Mutating a nanobody against an ADP-ribose pyrophosphatase

The surface this nanobody covers on ADP-ribose pyrophosphatase from Aquificales consists mostly of strands, bordered by short loops and part of a helix. It is rich in aspartate and glutamate, with histidines and a few hydrophobic side chains among them. Nothing here rests on binding measurements: every structure and outcome is predicted.

Target sequence: MGNTIKLEKDKWESYFNEWDKKYREGAFGEKEVQIEIVDKELGDQVETFWQPLIGLSYDPKDNDFEVVAEKHDHIIHNPVEVYVEEGENGDLLAIEVVQETGMKHIVLFRNK

Starting nanobody: QLQLVESGGGLVQAGGSLRLSCTASGFSHPHGWFRQGPGKEREFVASITRRGGYTYYADSVKGRFTISRDNAKNTLYLQMNSLKSEDTAVYYCATPHDDSFYRYNPEYYGYWGKGTRVTVSS

Predicted starting complex, target first:
Amino acid sequence: MGNTIKLEKDKWESYFNEWDKKYREGAFGEKEVQIEIVDKELGDQVETFWQPLIGLSYDPKDNDFEVVAEKHDHIIHNPVEVYVEEGENGDLLAIEVVQETGMKHIVLFRNK
Amino acid sequence: QLQLVESGGGLVQAGGSLRLSCTASGFSHPHGWFRQGPGKEREFVASITRRGGYTYYADSVKGRFTISRDNAKNTLYLQMNSLKSEDTAVYYCATPHDDSFYRYNPEYYGYWGKGTRVTVSS
């Protein structure tokens, strides 16, 4: 079972971009990603069903979190809180991203 | 108000090159290029992620076209080399409706430029 950590905003860029680099270098094998959005009014909605993960990043200039899947781009604008659930050796099991609107994006990972 | 303006189209001989540009006004981030040939539906050509780390191409243009961006100018580029007659089309840049979208499907794009015509003569 992984460990859930709240990431401070000044660590978001380095954390995700370094993770993305390691992923692209093969450190975590091949992964699939599923994305769910939790809206206070609408409840849980599946945005993207499991498909191969290409990468992820945070851009502080635009204040955007981006998850790139094989056929789908998911951009989370103006995040205010980020939580990660880590597995062993720096692997990622989940990311929770909360937007300033209160909407939550749950990014789930699994091994391919 | 969001506006996307393409430029750089024209008449070119087969084997030639053109560079298309798309400049956005407002808070738009141009994301990809589509094209529509005579009597055809609008089709995906290329896209690039917001940070420019990943690029995607239709099989018909892979190896010949290169997408890039200049974030300081809020401008998206399409370098088209080794042009063929089947590349004749109106080329559009586009931005998706929402933050979550399937990049290859034009129905997910809500903001389109007026297009720039590319004609490739044999």

Residues are numbered sequentially along each chain, without an antibody numbering scheme. Each round mutates the parent sequence, meaning the best design so far, and is compared with it.

Round 1 makes F101M in the binder, and it scores far below the parent sequence. F101 rests against target D73 while its backbone hydrogen-bonds to target H72 and D73. With methionine, no reliable complex is predicted. Methionine has the same backbone groups, so the rigid ring may be what holds them in position.

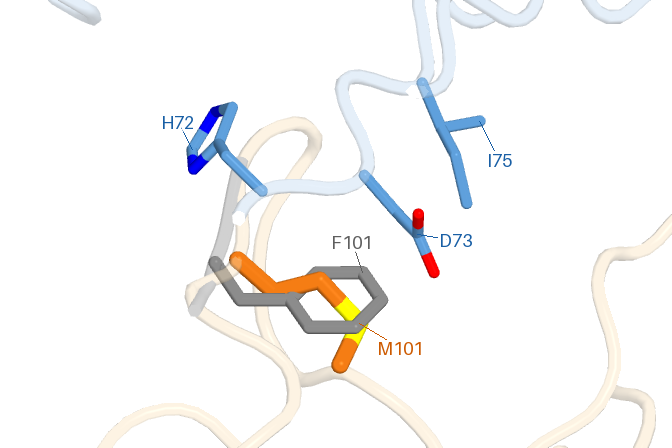
Binder mutation F101M, with the old side chain in gray, the new one in orange and target H72, D73 and I75 in blue. Dashes in these pictures mark polar contacts in a single prediction; some don't hold up in repeat predictions, and the text doesn't count them.

In round 2, R103P ranks far lower. Binder R103 forms a salt bridge with target D73 and hydrogen-bonds to the backbone of target A69, E70 and K71. Proline has neither a positive charge nor a backbone NH to donate, which may explain why the variant finds no clear placement.

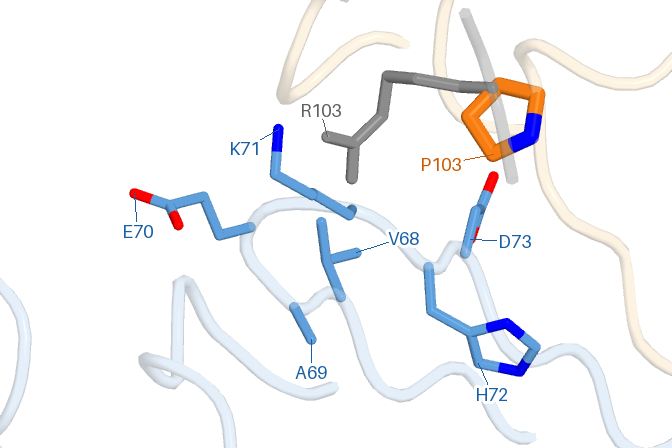
R103P beside target residues V68 through D73.

Round 3 combines R51S and G53K, and predicted binding is improved. Binder R51 gives up a salt bridge with target D59 and a hydrogen bond to the backbone of target Y58. The serine hydrogen-bonds to target E66 instead, as does the backbone of binder R50. Where glycine had no steady contact, K53 reaches D20 on the target helix to form a salt bridge. Either mutation could account for the gain, and both enter the parent sequence.

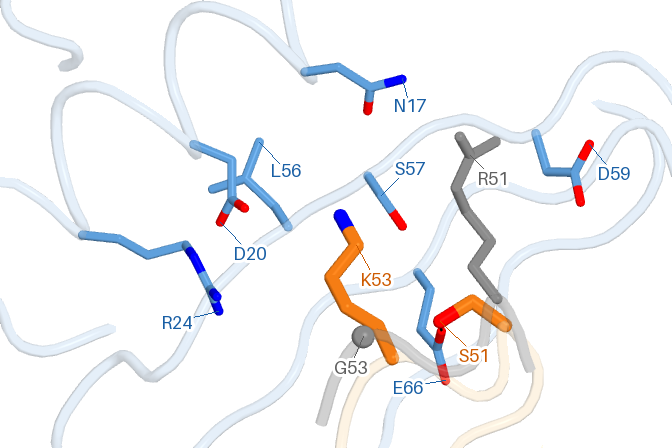
R51S and G53K, with target residues including D20, R24, D59 and E66.

With T49N and F101L in round 4, predicted binding is sharply reduced. Binder T49 had leaned on target V68 and F101 on target D73, but the new complex is too uncertain to read. Losing the ring is a plausible cause given round 1, though asparagine may contribute.

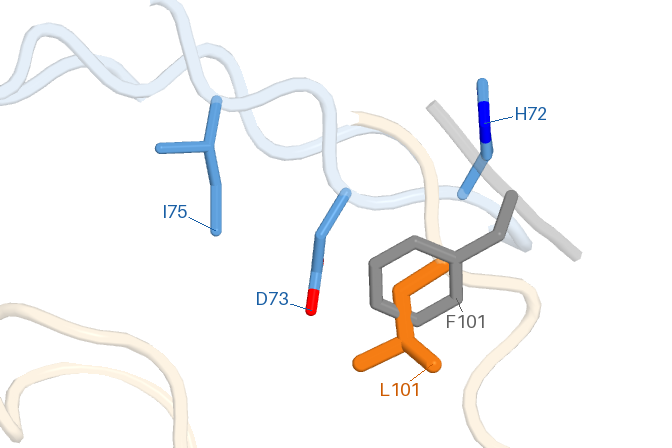
F101L near target H72, D73 and I75.

Round 5 tries F101M on the updated parent sequence, and it ranks far lower. The model gives no dependable arrangement in place of F101's packing and backbone pairing with target D73. The mutations at binder positions 51 and 53 evidently do not compensate.

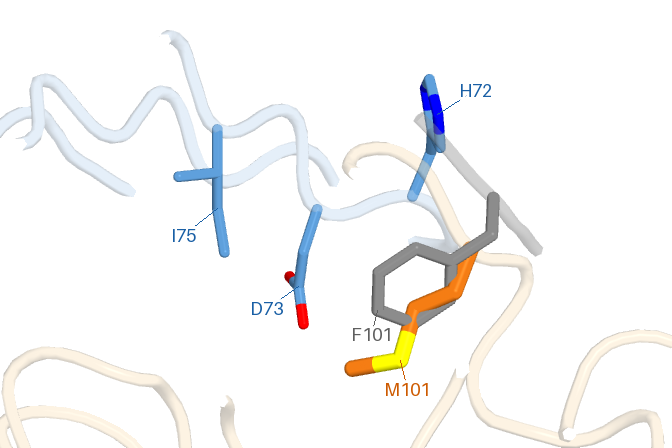
F101M with target H72, D73 and I75.

The round 6 variant, T49K with R50H, is predicted to bind worse. Binder K49 trades packing on target V68 for a salt bridge with target D73. Binder H50 hydrogen-bonds to target D62 but lacks arginine's salt bridges to target D62 and D64, and binder S51 loses its bonds to target E66. Histidine is shorter than arginine and mostly neutral, so it probably suits this acidic patch less well, although the two mutations are not tested apart.

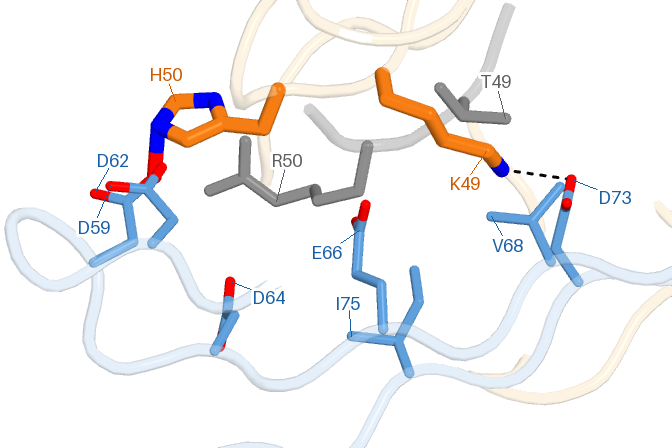
T49K and R50H among target residues including D62, D64, E66, V68 and D73.

Round 7 pairs Y54R with R103Y and scores far below the parent sequence. Binder Y54 had covered target I54 and V68 and hydrogen-bonded to target R24, while binder R103 paired with target D73. The variant cannot be placed with confidence. A positive charge near R24 and the loss of one near D73 could each be responsible.

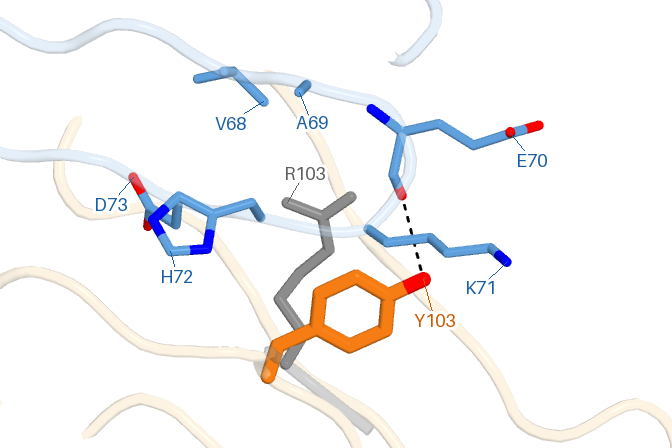
R103Y alongside target V68 through D73.

R103P returns in round 8, and predicted binding is reduced. This time the complex can be read: proline still touches target K71, but arginine's hydrogen bonds and its salt bridge with target D73 are gone. Binder D99 also loses its backbone pairing with target I75, and binder Y104 leaves target K71, suggesting that the disturbance spreads along the binder loop.

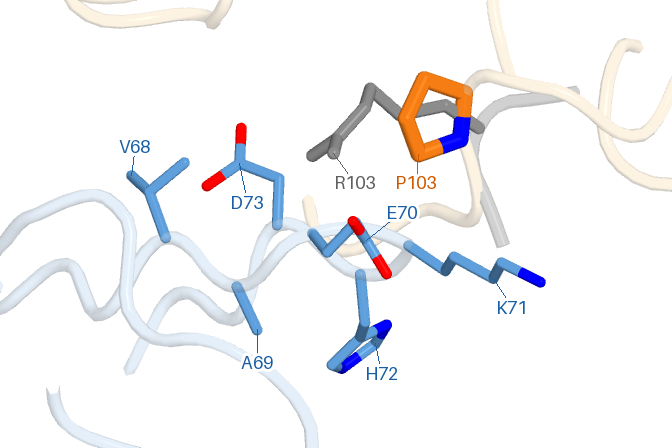
R103P and the target segment from V68 to D73.

Round 9 makes R50K, which scores above the parent sequence. Lysine keeps the salt bridges with target D62 and D64, the backbone hydrogen bond to target E66 and the contact with target I75, shedding only the packing against D62. A positive charge suits these acids, but the contacts do not explain why lysine does better. K50 is carried forward.

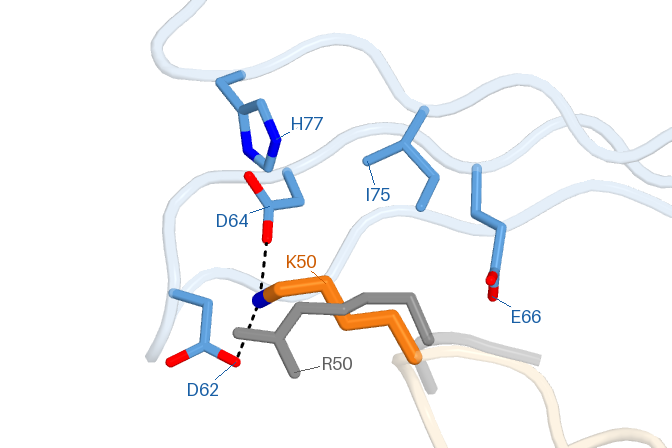
R50K with target D62, D64, E66, I75 and H77.

In round 10, R103W is predicted to bind far worse. Tryptophan lies against target E70, K71 and H72 and keeps some hydrogen bonds to the target backbone, but loses the bond to target A69 and the salt bridge with target D73. Broader packing apparently cannot replace arginine's charged, hydrogen-bonding tip.

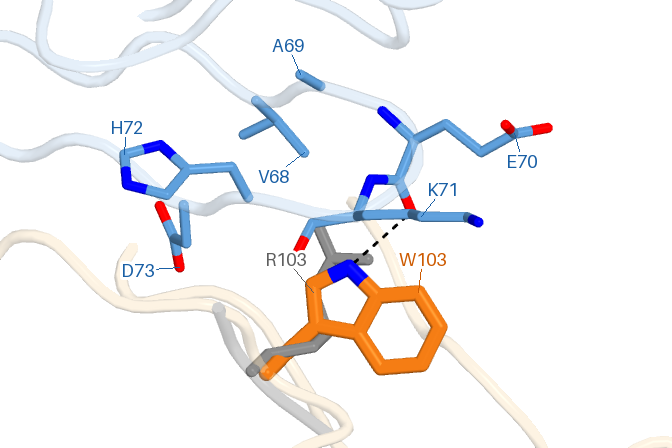
R103W next to target V68 through D73.

Round 11 brings K50R together with F101E and ranks far lower. In the parent sequence, K50 bridges target D62 and D64 and F101 sits on target D73; the variant has no trustworthy pose. Since the otherwise identical design from round 3 docks with R50, suspicion falls mainly on F101E, which replaces a ring with a negative charge beside an aspartate.

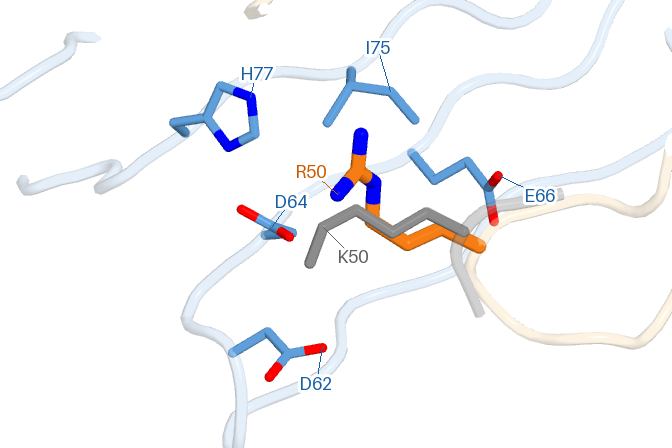
K50R near target D62, D64, E66, I75 and H77.

T49H and Y54W, in round 12, greatly reduce predicted binding. Binder T49 had packed against target E66 and V68, and binder Y54 against target I54 and V68 while hydrogen-bonding to target D20. Both replacements are larger and might crowd the space around V68, but there is no reliable structure to confirm it.

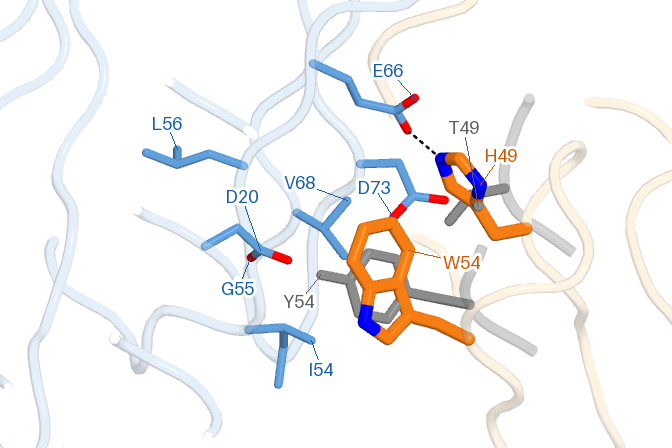
T49H and Y54W, with target residues including D20, I54, E66 and V68.

Round 13 applies F101M with K50 in place, and the result scores far below the parent sequence. F101's contacts with target H72 and D73 again give way to an uncertain complex. The same result on different backgrounds suggests a preference belonging to the position itself.

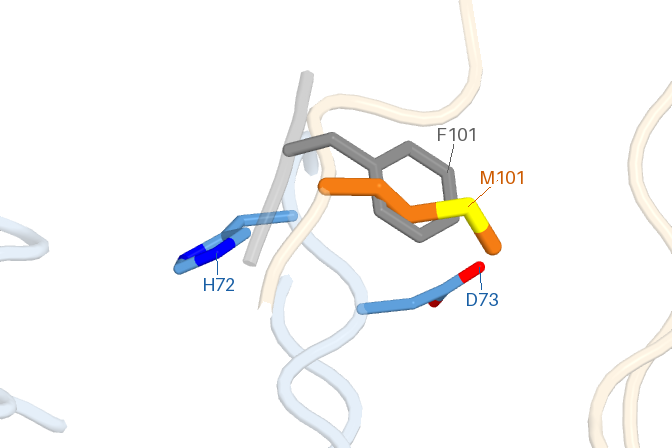
F101M beside target H72 and D73.

In round 14, K53Y with S100T ranks far lower. Tyrosine cannot reproduce binder K53's salt bridge to target D20, and threonine adds a methyl group where binder S100 hydrogen-bonds to target E47, H72 and H74. No convincing pose emerges, so the cause could be lost charge, crowding or both.

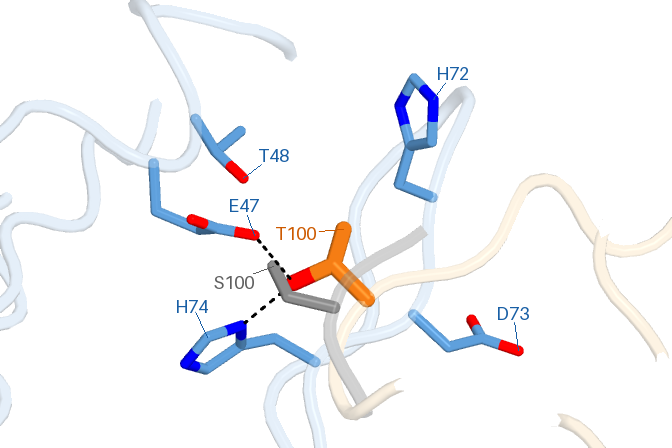
S100T among target E47, T48, H72, D73 and H74.

Round 15 tests Y54M alone, and predicted binding is greatly reduced. Tyrosine had hydrogen-bonded to target D20 and covered target I54 and V68, whereas methionine only grazes target R24 and I54. A new hydrogen bond from binder Y102 to target Q51 does not make up the difference. The site seems to favor tyrosine's combination of a flat ring and a polar tip.

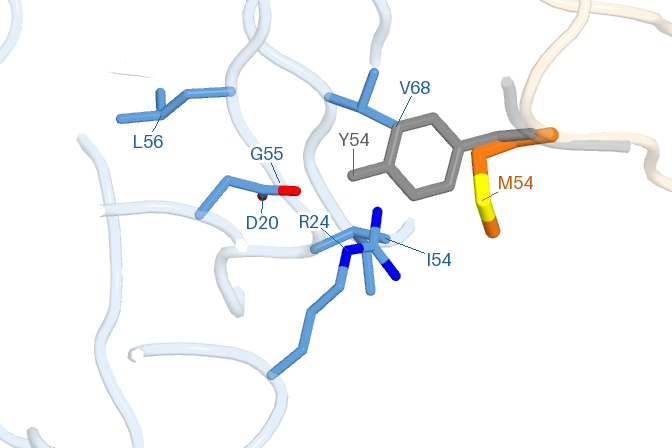
Y54M with target residues including D20, R24, I54 and V68.

Y102D, in round 16, is predicted to bind better. Tyrosine had packed against target K71 and H72, which aspartate hardly reaches. Binder R103 gains packing on target D73, while binder D99 loses packing on target H77. These contacts do not clearly explain the gain, though a loose attraction to the charge of K71 is possible. D102 joins the parent sequence.

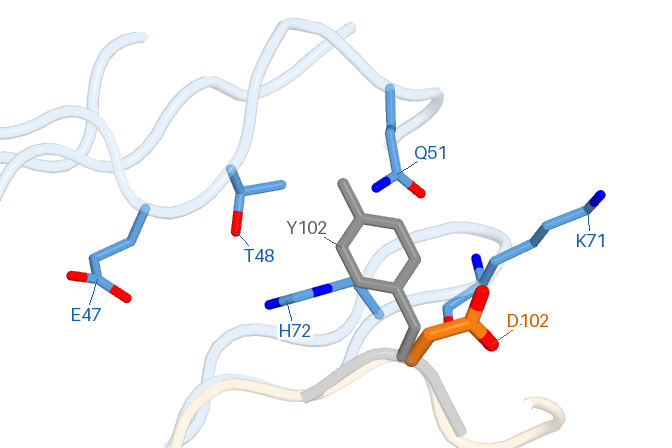
Y102D near target E47, T48, Q51, K71 and H72.

Round 17 combines H29Q and F101H and scores far below the parent sequence. Binder position 29 loses only a faint contact with target H77, and H101 keeps phenylalanine's contacts with target H72 and D73. Binder R103 loses a hydrogen bond to the backbone of target H72, while binder T49, K50 and Y54 gain contacts. This hardly accounts for so large a drop. Earlier rounds cast suspicion on F101H, but it is not isolated here.

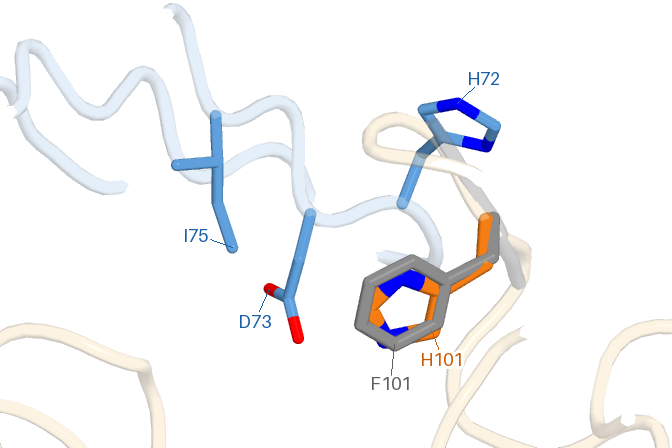
F101H with target H72, D73 and I75.

The best design overall comes from round 16 and carries R50K, R51S, G53K and Y102D. It ranks far higher than the starting nanobody, and its interface is predicted with confidence.

Final nanobody: QLQLVESGGGLVQAGGSLRLSCTASGFSHPHGWFRQGPGKEREFVASITKSGKYTYYADSVKGRFTISRDNAKNTLYLQMNSLKSEDTAVYYCATPHDDSFDRYNPEYYGYWGKGTRVTVSS

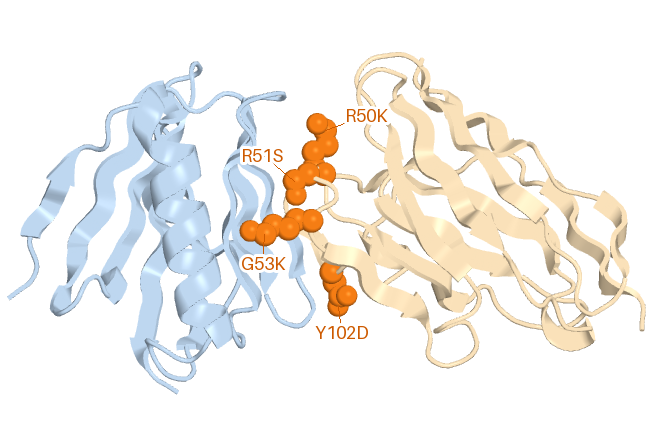
The whole final complex, with the target in pale blue, the binder in pale orange and side chains that differ from the start as orange spheres.

The predictions favor a binder whose loop pairs backbone to backbone with the target, through binder D99, F101 and R103 against target I75, D73 and K71. In that loop they favor phenylalanine at 101 and arginine at 103, since every variant replacing either ranks lower. A small serine at 100 hydrogen-bonds to target H72 and H74, though it is never tested alone, and aspartate is preferred to tyrosine at 102.

On the other contacting binder loop, they favor lysine at 50 facing target D62 and D64, and tyrosine at 54 over target I54 and V68. Serine at 51 and lysine at 53, which meet target E66 and D20, are supported as a pair. Binder position 49 is best left as threonine, although its replacements all come with other mutations. The changes to avoid, by these predictions, are flexible chains in place of the rings at binder 54 and 101, and proline or aromatic bulk in place of the charge at 103.